# Side-chain swaps in a minibinder against poly(ADP-ribose) polymerase

The target, a poly(ADP-ribose) polymerase sequence: MKGDLIKLFPVAAGSQKYTDVETELRTSFTPNIISIVQNMTLWKNYQLLKKQLDVNNKHNNERKLFHKRGFNRSYTGTHGAMYGNGSYFAVSATFSQGYAKPDIRNHMRMYLAKVLVGDFTTGRAGMITPPTKSSSNTTDLYDSVADNSANPTIFVVFDDIQAYPEYLTFT

The starting 70-residue minibinder: MSDQAQMLKDMADALGLSDDQRRRIQEIIDKYPDDAEQSVLRVVLMLTPEDRAKASAWGIEEHEKFEASV

Predicted complex (target, then binder):
């Protein structure tokens, strides 16, 4: 989808929304520019799915997670994405490689998104949908997968409307 | 004209920005016609801290209308 359905409204330090994003980032040093994201069609579809999950699963398990350009590439092995062919979201914004700082021409863009993870299990390479919850009921699928279902640091969703990017940050 | 470009123009009107600032905003819009992320970044970078605070207050109010409309 092109970005012509999206509106970005700048948010300044001192506002509660800026403070809320800083808390999720768990850093206070960067001169981040933060914007509120508006996408009406995605918002409506996200809300409808959220309601559907509440009815079907009793818990939508909504999380605040991070997405940045190239994130999927970090988890791509020689034969494809390590936890499946979906959209990757991190629990923590602080993915330091411990290497030299990006040069000044390289502004990192990161979204703080609401993500409907629902019921999840551990993902595997080659997945294009979440697996079934049991072999005997093939119509009852998990809602997402994680890198480690007992202690997730990465979630993968397979439907675009499972995530709503709420804030954009520039780092 | 994209939705982002129109939003930036509406912001300039709401804040009462100078003709010079409006021309600079239009230049940014023309340079990044399909990149809402770059256009908002470049506009914020040119604003004074006072104008950034005003833009933020205006944008939060507009977002409250968006939330109320759905």
């Amino acid at each position: 989808m092109k970005g012509d359905l999206i509106k970005l409204f700048p948010v300044a330090a001192g506002s509660q929304k800026y403070t809320d994003v800083e808390t999720e980032l768990r850093t206070s040093f960067t001169p981040n520019i933060i914007s509120i994201v508006q996408n009406m069609t995605l918002w409506k579809n996200y809300q409808l799915l959220k309601k559907q999950l509440d009815v079907n699963n009793k818990h939508n398990n909504e999380r605040k997670l991070f997405h940045k350009r190239g994130f999927n590439r970090s988890y791509t092995g020689t034969h494809g994405a390590m936890y499946g062919n979906g959209s990757y979201f991190a629990v923590s914004a602080t993915f330091s490689q411990g290497y030299a700082k990006p040069d000044i021409r390289n502004h990192m863009r990161m979204y703080l998104a609401k993500v409907l993870v629902g019921d999840f299990t551990t993902g595997r390479a080659g997945m294009i949908t979440p697996p079934t919850k049991s072999s005997s009921n093939t119509t009852d699928l998990y809602d997402s997968v994680a890198d480690n279902s007992a202690n997730p640091t990465i979630f993968v969703v397979f439907d675009d409307i499972q995530a709503y990017p709420e804030y954009l940050t520039f780092t | 004209m994209s939705d982002q470009a129109q939003m930036l123009k509406d912001m300039a009107d709401a804040l009462g920005l100078s003709d010079d600032q409006r021309r600079r905003i239009q230049e940014i819009i023309d340079k990044y016609p399909d990149d809402a992320e770059q256009s908002v970044l470049r506009v914020v970078l040119m604003l004074t801290p006072e104008d950034r605070a005003k833009a933020s207050a205006w944008g939060i109010e507009e977002h409250e209308k968006f939330e109320a409309s759905v």

The site centres on target strands bearing Leu8, Phe9, Pro10, Ile33, Arg109 and Phe170, bordered by a loop at Val11 and Ala12 and a helix carrying Trp43. The binder meets it with helices 1, 3 and 4. All structures and outcomes here are computed predictions, not assay results.

Each candidate is built on the best design so far, called the reference, and its swaps are discarded unless it becomes the new reference. Residues belong to the binder unless marked as the target's.

## 1. p.Gln4Leu/p.Leu41Gln

In helix 1, Gln4 touches target Lys7 and hydrogen-bonds to the backbone of target Leu8. In helix 3, Leu41 rests on target Ile33 and Phe170. If tested, this candidate should come out behind the reference. Both replacements keep their neighbours, but the hydrogen bond disappears. That loss, or a polar amide on a hydrophobic patch, may be responsible.

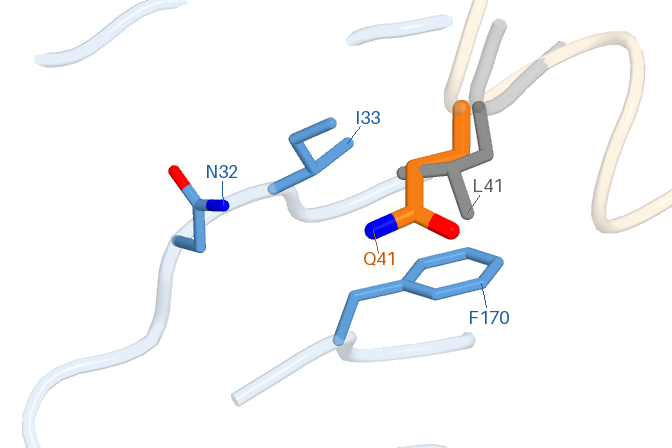
The p.Leu41Gln swap beside target Ile33 and Phe170, with the old side chain gray, the new one orange and target residues blue. Throughout, dashed lines are the polar contacts of just the one model drawn; the discussion ignores those that don't recur across predictions.

## 2. p.Asp3Arg/p.Glu37Asn

Asp3 touches target Lys7. Glu37, in helix 3, lies against target Leu8 and Leu168, forms a salt bridge with target Arg109 and hydrogen-bonds to target Tyr111. Relative to the reference, predicted binding deteriorates sharply. No reliable bound arrangement emerges, plausibly because neutral asparagine cannot form the salt bridge, although Arg3 could also repel the lysine.

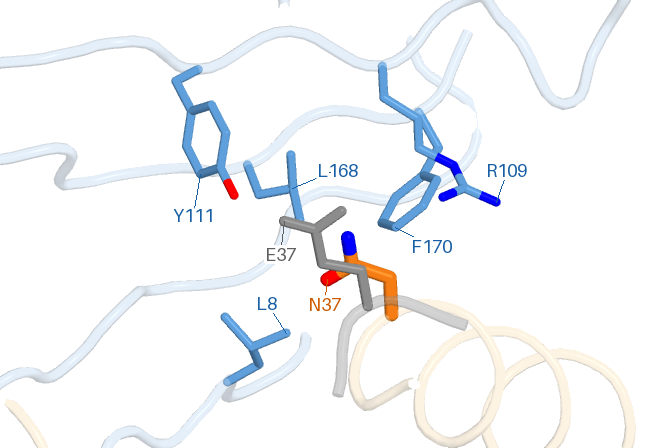
The p.Glu37Asn swap near target Arg109 and Tyr111.

## 3. p.Leu45Phe/p.Glu62Tyr

Leu45 in helix 3 meets target Ile33, and Glu62 in helix 4 meets target Phe9. In this variant, the modelled interaction is greatly weakened. The binder cannot be placed with confidence, so crowding by the new rings is only a guess.

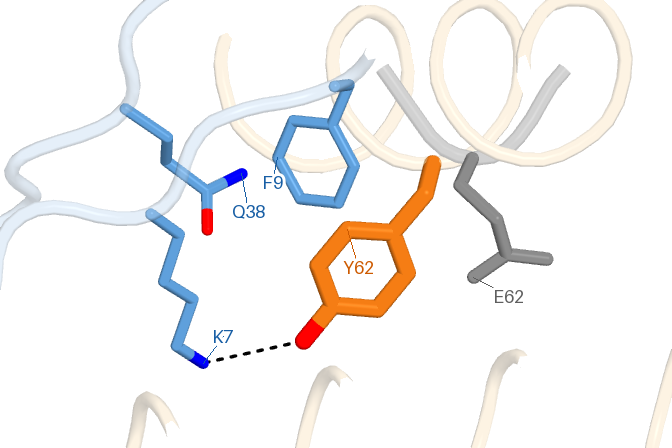
The p.Glu62Tyr swap beside target Lys7 and Phe9.

## 4. p.Gly59Trp/p.Val70Glu

Gly59 in helix 4 grazes target Phe9, while the terminal Val70 leans on target Trp43. What these swaps do is severely reduce predicted binding. The complex is left uncertain. Tryptophan may not fit where glycine sits, or glutamate may suit the aromatic contact poorly.

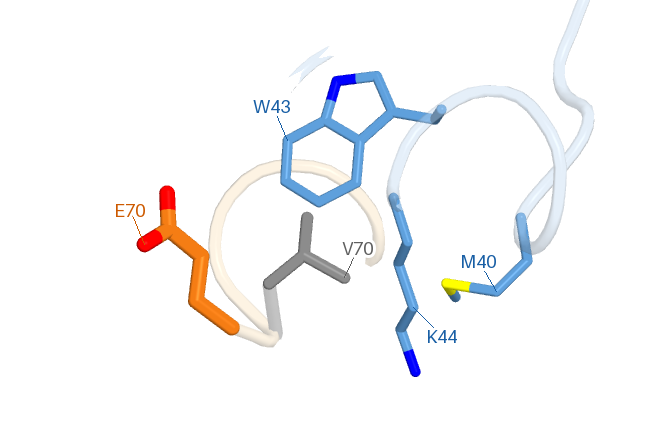
The p.Val70Glu swap near target Met40, Trp43 and Lys44.

## 5. p.Leu45Val/p.Trp58Phe/p.Phe66Met

Leu45 touches target Ile33. In helix 4, Trp58 meets target Phe9, and Phe66 spans target Gln38, Asn39, Met40 and Trp43. Relative to the reference, the swaps make the computed interaction weaker. Phe58 and Met66 keep most of these partners, but Val45 scarcely reaches the isoleucine, and His63 loses its hydrogen bond to target Gln38. Either loss could contribute.

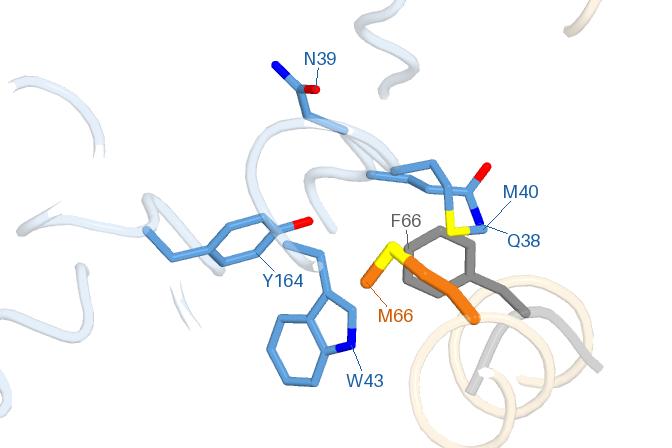
The p.Phe66Met swap among target Gln38, Met40 and Trp43.

## 6. p.Glu37Arg/p.Phe66Leu

Glu37 pairs with target Arg109, and Phe66 rests against target Met40 and Trp43. In a test, this candidate should fall far behind the reference. No dependable complex is found. The likeliest cause is charge reversal, which sets one arginine against another.

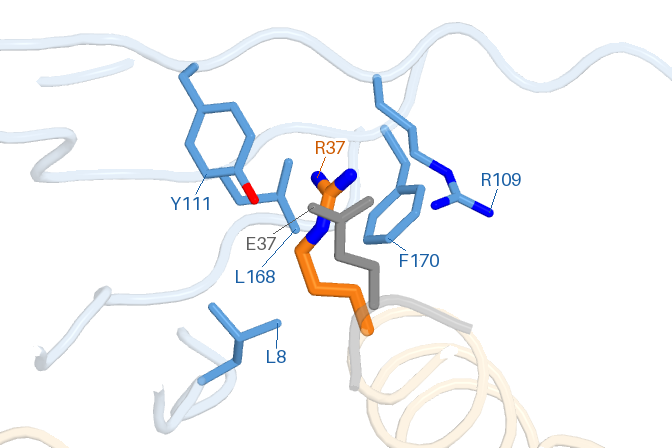
The p.Glu37Arg variant laid onto the earlier design's pose, near target Arg109 and Tyr111.

## 7. p.Arg52Met/p.Glu67Arg

In helix 4, Arg52 only brushes target Ala12, and Glu67 has no lasting target contact. Against the reference, predicted binding improves. Met52 lies along target Pro10, Val11 and Ala12, a nonpolar stretch suited to methionine. Arg67 meets target Trp43 and forms a salt bridge with target Glu166, despite the nearby positive charge of target Lys114. Either swap may help, and both enter the new reference.

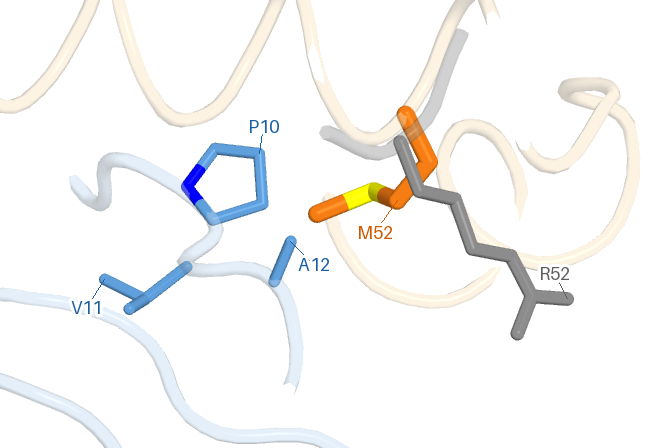
The p.Arg52Met swap beside target Pro10, Val11 and Ala12.

## 8. p.Gln4Ile/p.Val40Ser/p.His63Trp

Gln4 bonds to the target backbone, Val40 in helix 3 covers target Leu8, Pro10 and Phe170, and His63 touches target Ile36. In this variant, the predicted interaction is weakened. Trp63 also reaches target Gln38, Trp43 and Tyr164, but Ile4 lacks the hydrogen bond and Ser40 makes little contact. These losses may outweigh the larger ring's reach.

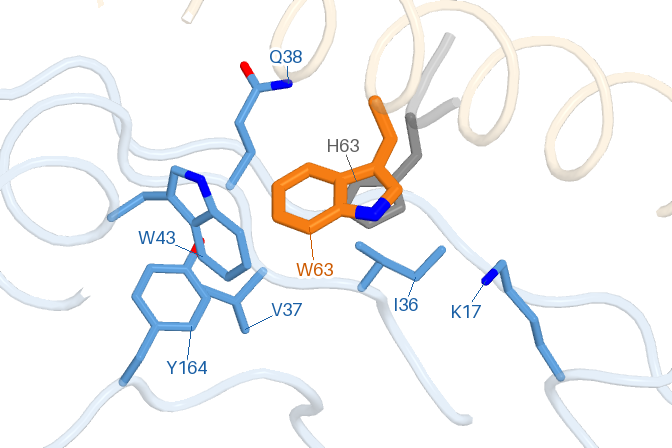
The p.His63Trp swap among target Ile36, Gln38, Trp43 and Tyr164.

## 9. p.Ala36Trp/p.Glu37Ile/p.Leu41Met

Along helix 3, Ala36 grazes target Ile6 and Leu8, Glu37 engages target Arg109 and Tyr111, and Leu41 covers target Ile33, His107 and Phe170. The net effect is to cut predicted binding drastically. The binder's placement becomes uncertain. Losing the carboxylate is again a plausible cause, though bulk at position 36 may also matter.

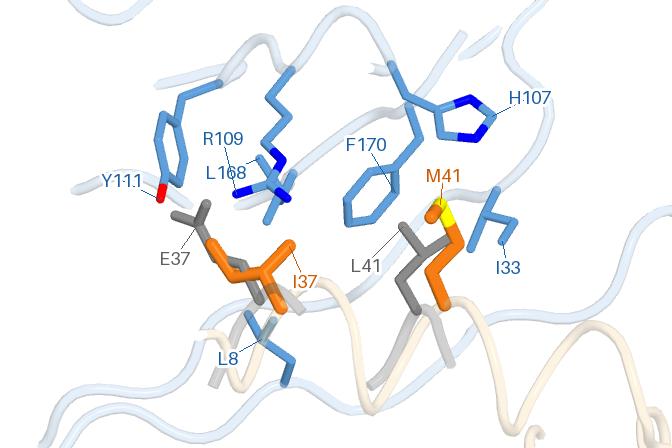
The p.Glu37Ile/p.Leu41Met swaps near target Ile33, Arg109 and Phe170.

## 10. p.Ala55Val/p.Phe66Gln

Ala55 in helix 4 skims target Pro10, while Phe66 contacts target Gln38, Met40 and Trp43. The pair makes the modelled interaction stronger than the reference's. Val55 remains marginal, and Gln66 trades the ring's packing for a hydrogen bond to target Lys7. Elsewhere, Glu64 gains a salt bridge with target Lys17. The new polar links may explain the gain, and this candidate becomes the reference.

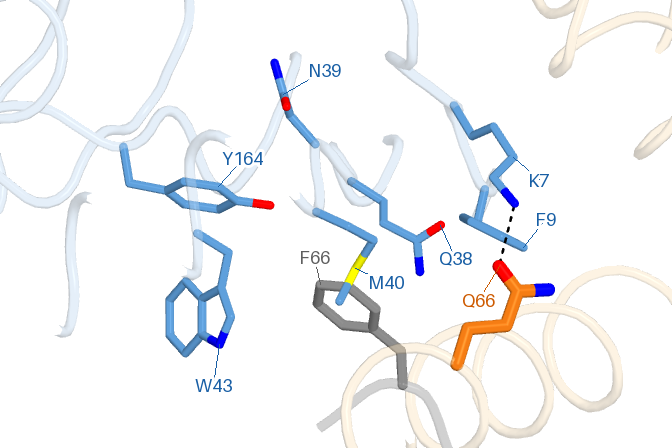
The p.Phe66Gln swap with target Lys7, Gln38 and Trp43.

## 11. p.Asp3Glu/p.Glu37Asp/p.Glu62Gln

Asp3 touches target Lys7, Glu62 touches target Phe9, and Glu37 now pairs with both target Arg69 and Arg109. If tested, these swaps should leave the candidate far behind the reference. Glu3 and Gln62 retain their partners. Asp37 keeps the bridge to target Arg109 and meets target Phe170, but loses target Leu8, Arg69, Tyr111 and Leu168. This suggests that length matters here as well as charge.

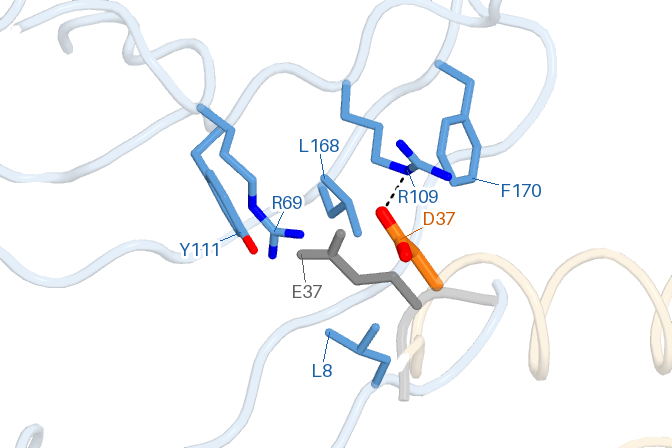
The p.Glu37Asp swap near target Arg69, Arg109 and Tyr111.

## 12. p.Ala53Val/p.Ser56Asp

In helix 4, Ala53 brushes target Ala12, while Ser56 nestles against target Val11 and Ala12, hydrogen-bonding to the latter's backbone. Relative to the reference, computed binding deteriorates steeply. No trustworthy pose remains. Aspartate may be unable to replace a small hydroxyl so close to the loop, where burying a charge would be costly.

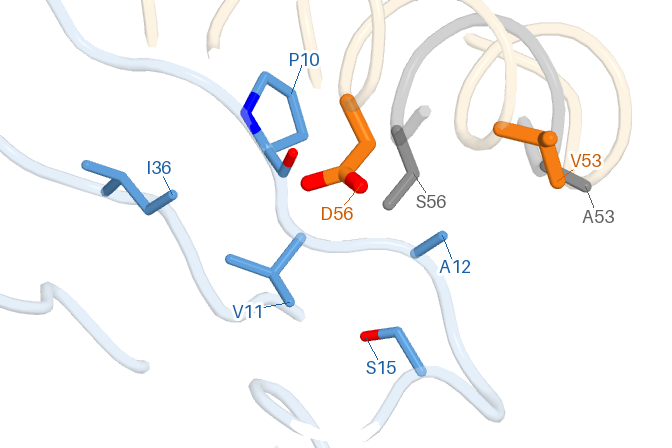
The p.Ala53Val/p.Ser56Asp swaps beside target Val11, Ala12 and Ser15.

## 13. p.Arg42Glu/p.Gly59Ser/p.His63Phe

Arg42 in helix 3 has no stable target partner, and Gly59 grazes target Phe9. His63 touches target Phe9, Ile36 and Gln38, hydrogen-bonding to the last. In this variant, the predicted interaction is strengthened. Ser59 rests on target Phe9 and bonds to the backbone of target Pro10. Phe63 keeps histidine's neighbours, with a backbone hydrogen bond to target Gln38. Glu42 stays unengaged, while the binder's own Gln38 bonds to target Arg109. A closer fit along helix 4 is plausible, though no swap is isolated. All three pass into the new reference.

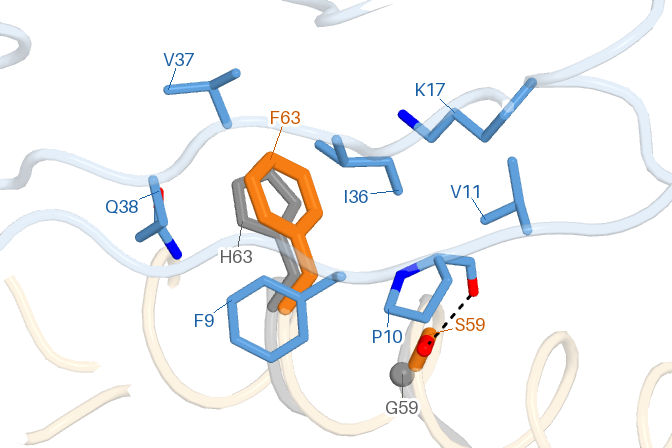
The p.Gly59Ser/p.His63Phe swaps against target Phe9, Pro10, Ile36 and Gln38.

## 14. p.Leu41Val/p.Phe63Gln

Leu41 covers target Ile33, His107 and Phe170, and Phe63 covers target Phe9, Ile36 and Gln38. What this pair does is reduce expected binding. Val41 no longer reaches target His107, and positions 63 and 67 lose hydrogen bonds to target Gln38. Thinner hydrophobic cover may add to the cost.

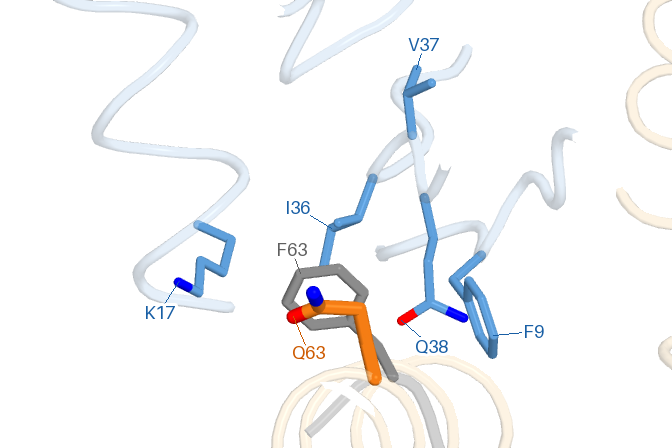
The p.Phe63Gln swap beside target Phe9, Ile36 and Gln38.

## 15. p.Val40Leu/p.Ala53Lys

Val40 sits on target Leu8 and Pro10, while Ala53 now lacks a steady contact. The swaps make the predicted interaction neither clearly stronger nor weaker than the reference's. Lys53 stays free, and Leu40 adds target Phe170 as Leu41 loses target Ile33, so gains and losses may cancel.

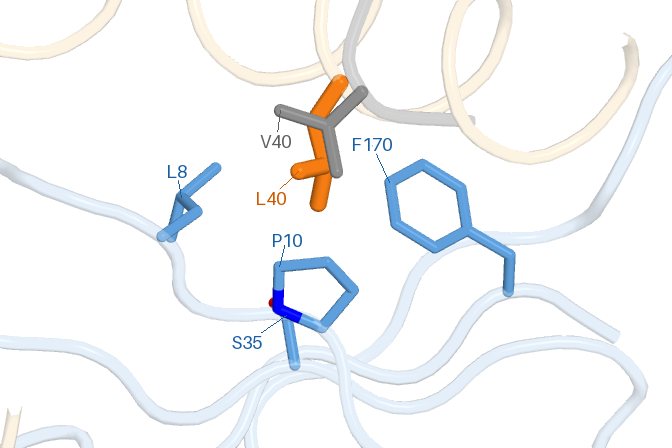
The p.Val40Leu swap near target Leu8, Pro10 and Phe170.

## 16. p.Val40Leu/p.Val55Ala

Val40 again starts on target Leu8 and Pro10, and Val55 skims that proline. If tested, this candidate should come out about level with the reference. Both positions keep their contacts. The tolerance of alanine hints that Gln66 matters more than Val55 in candidate 10.

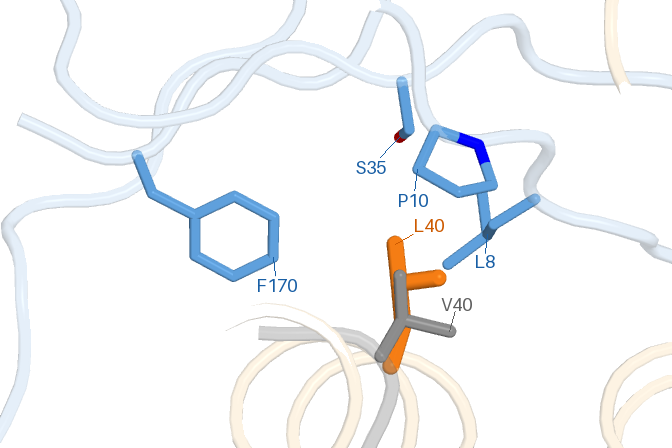
The p.Val40Leu swap with target Leu8, Pro10 and Ser35.

## 17. p.Ala36Trp/p.Ser56Leu

Ala36 lightly touches target Leu8, and Ser56 bonds to the backbone of target Ala12. Against the reference, predicted binding deteriorates badly. No convincing complex forms. Leucine lacks the hydroxyl and tryptophan may crowd the interface edge, but their effects cannot be separated.

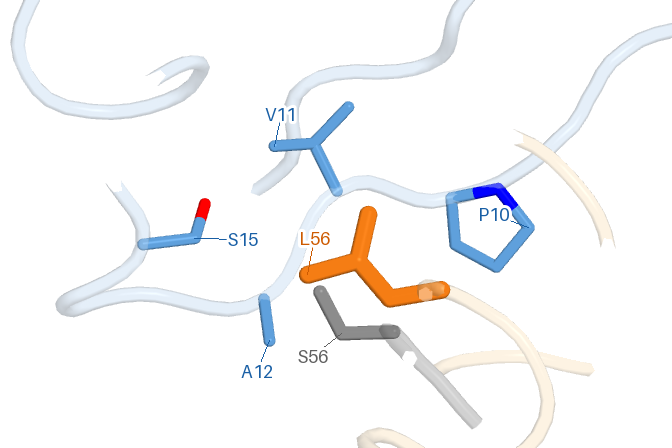
The p.Ser56Leu swap beside target Val11, Ala12 and Ser15.

## The final design and what the target favors

Candidate 13 is the best overall and is predicted to bind far better than the start, with a confidently modelled interface. It carries p.Arg42Glu/p.Arg52Met/p.Ala55Val/p.Gly59Ser/p.His63Phe/p.Phe66Gln/p.Glu67Arg.

Its sequence: MSDQAQMLKDMADALGLSDDQRRRIQEIIDKYPDDAEQSVLEVVLMLTPEDMAKVSAWSIEEFEKQRASV

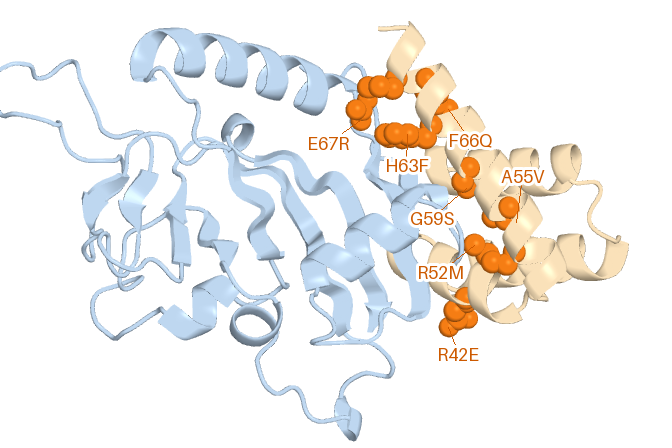
The final complex, with the target pale blue, the binder pale orange and changed side chains as orange spheres.

Because every candidate combines swaps, preferences at single positions are inferences. The predictions most consistently favor glutamate at 37, with the charge and reach to engage target Arg109 and Tyr111. They also favor hydrogen bonds to the target backbone from Gln4 and the small side chains Ser56 and Ser59.

Around these polar anchors, the models prefer aliphatic residues at 40, 41, 44 and 45 over target Leu8, Pro10, Ile33 and Phe170, with valine or leucine serving at 40. Along helix 4 they favor methionine at 52 against the loop, phenylalanine at 63 over target Phe9 and Ile36, and arginine at 67 beside target Trp43. Position 66 need not be aromatic.

The predictions argue against shortening, neutralizing or reversing Glu37, placing charge or bulk at 56, putting tryptophan at 36 or 59, and making the hydrophobic face of helix 3 smaller or more polar.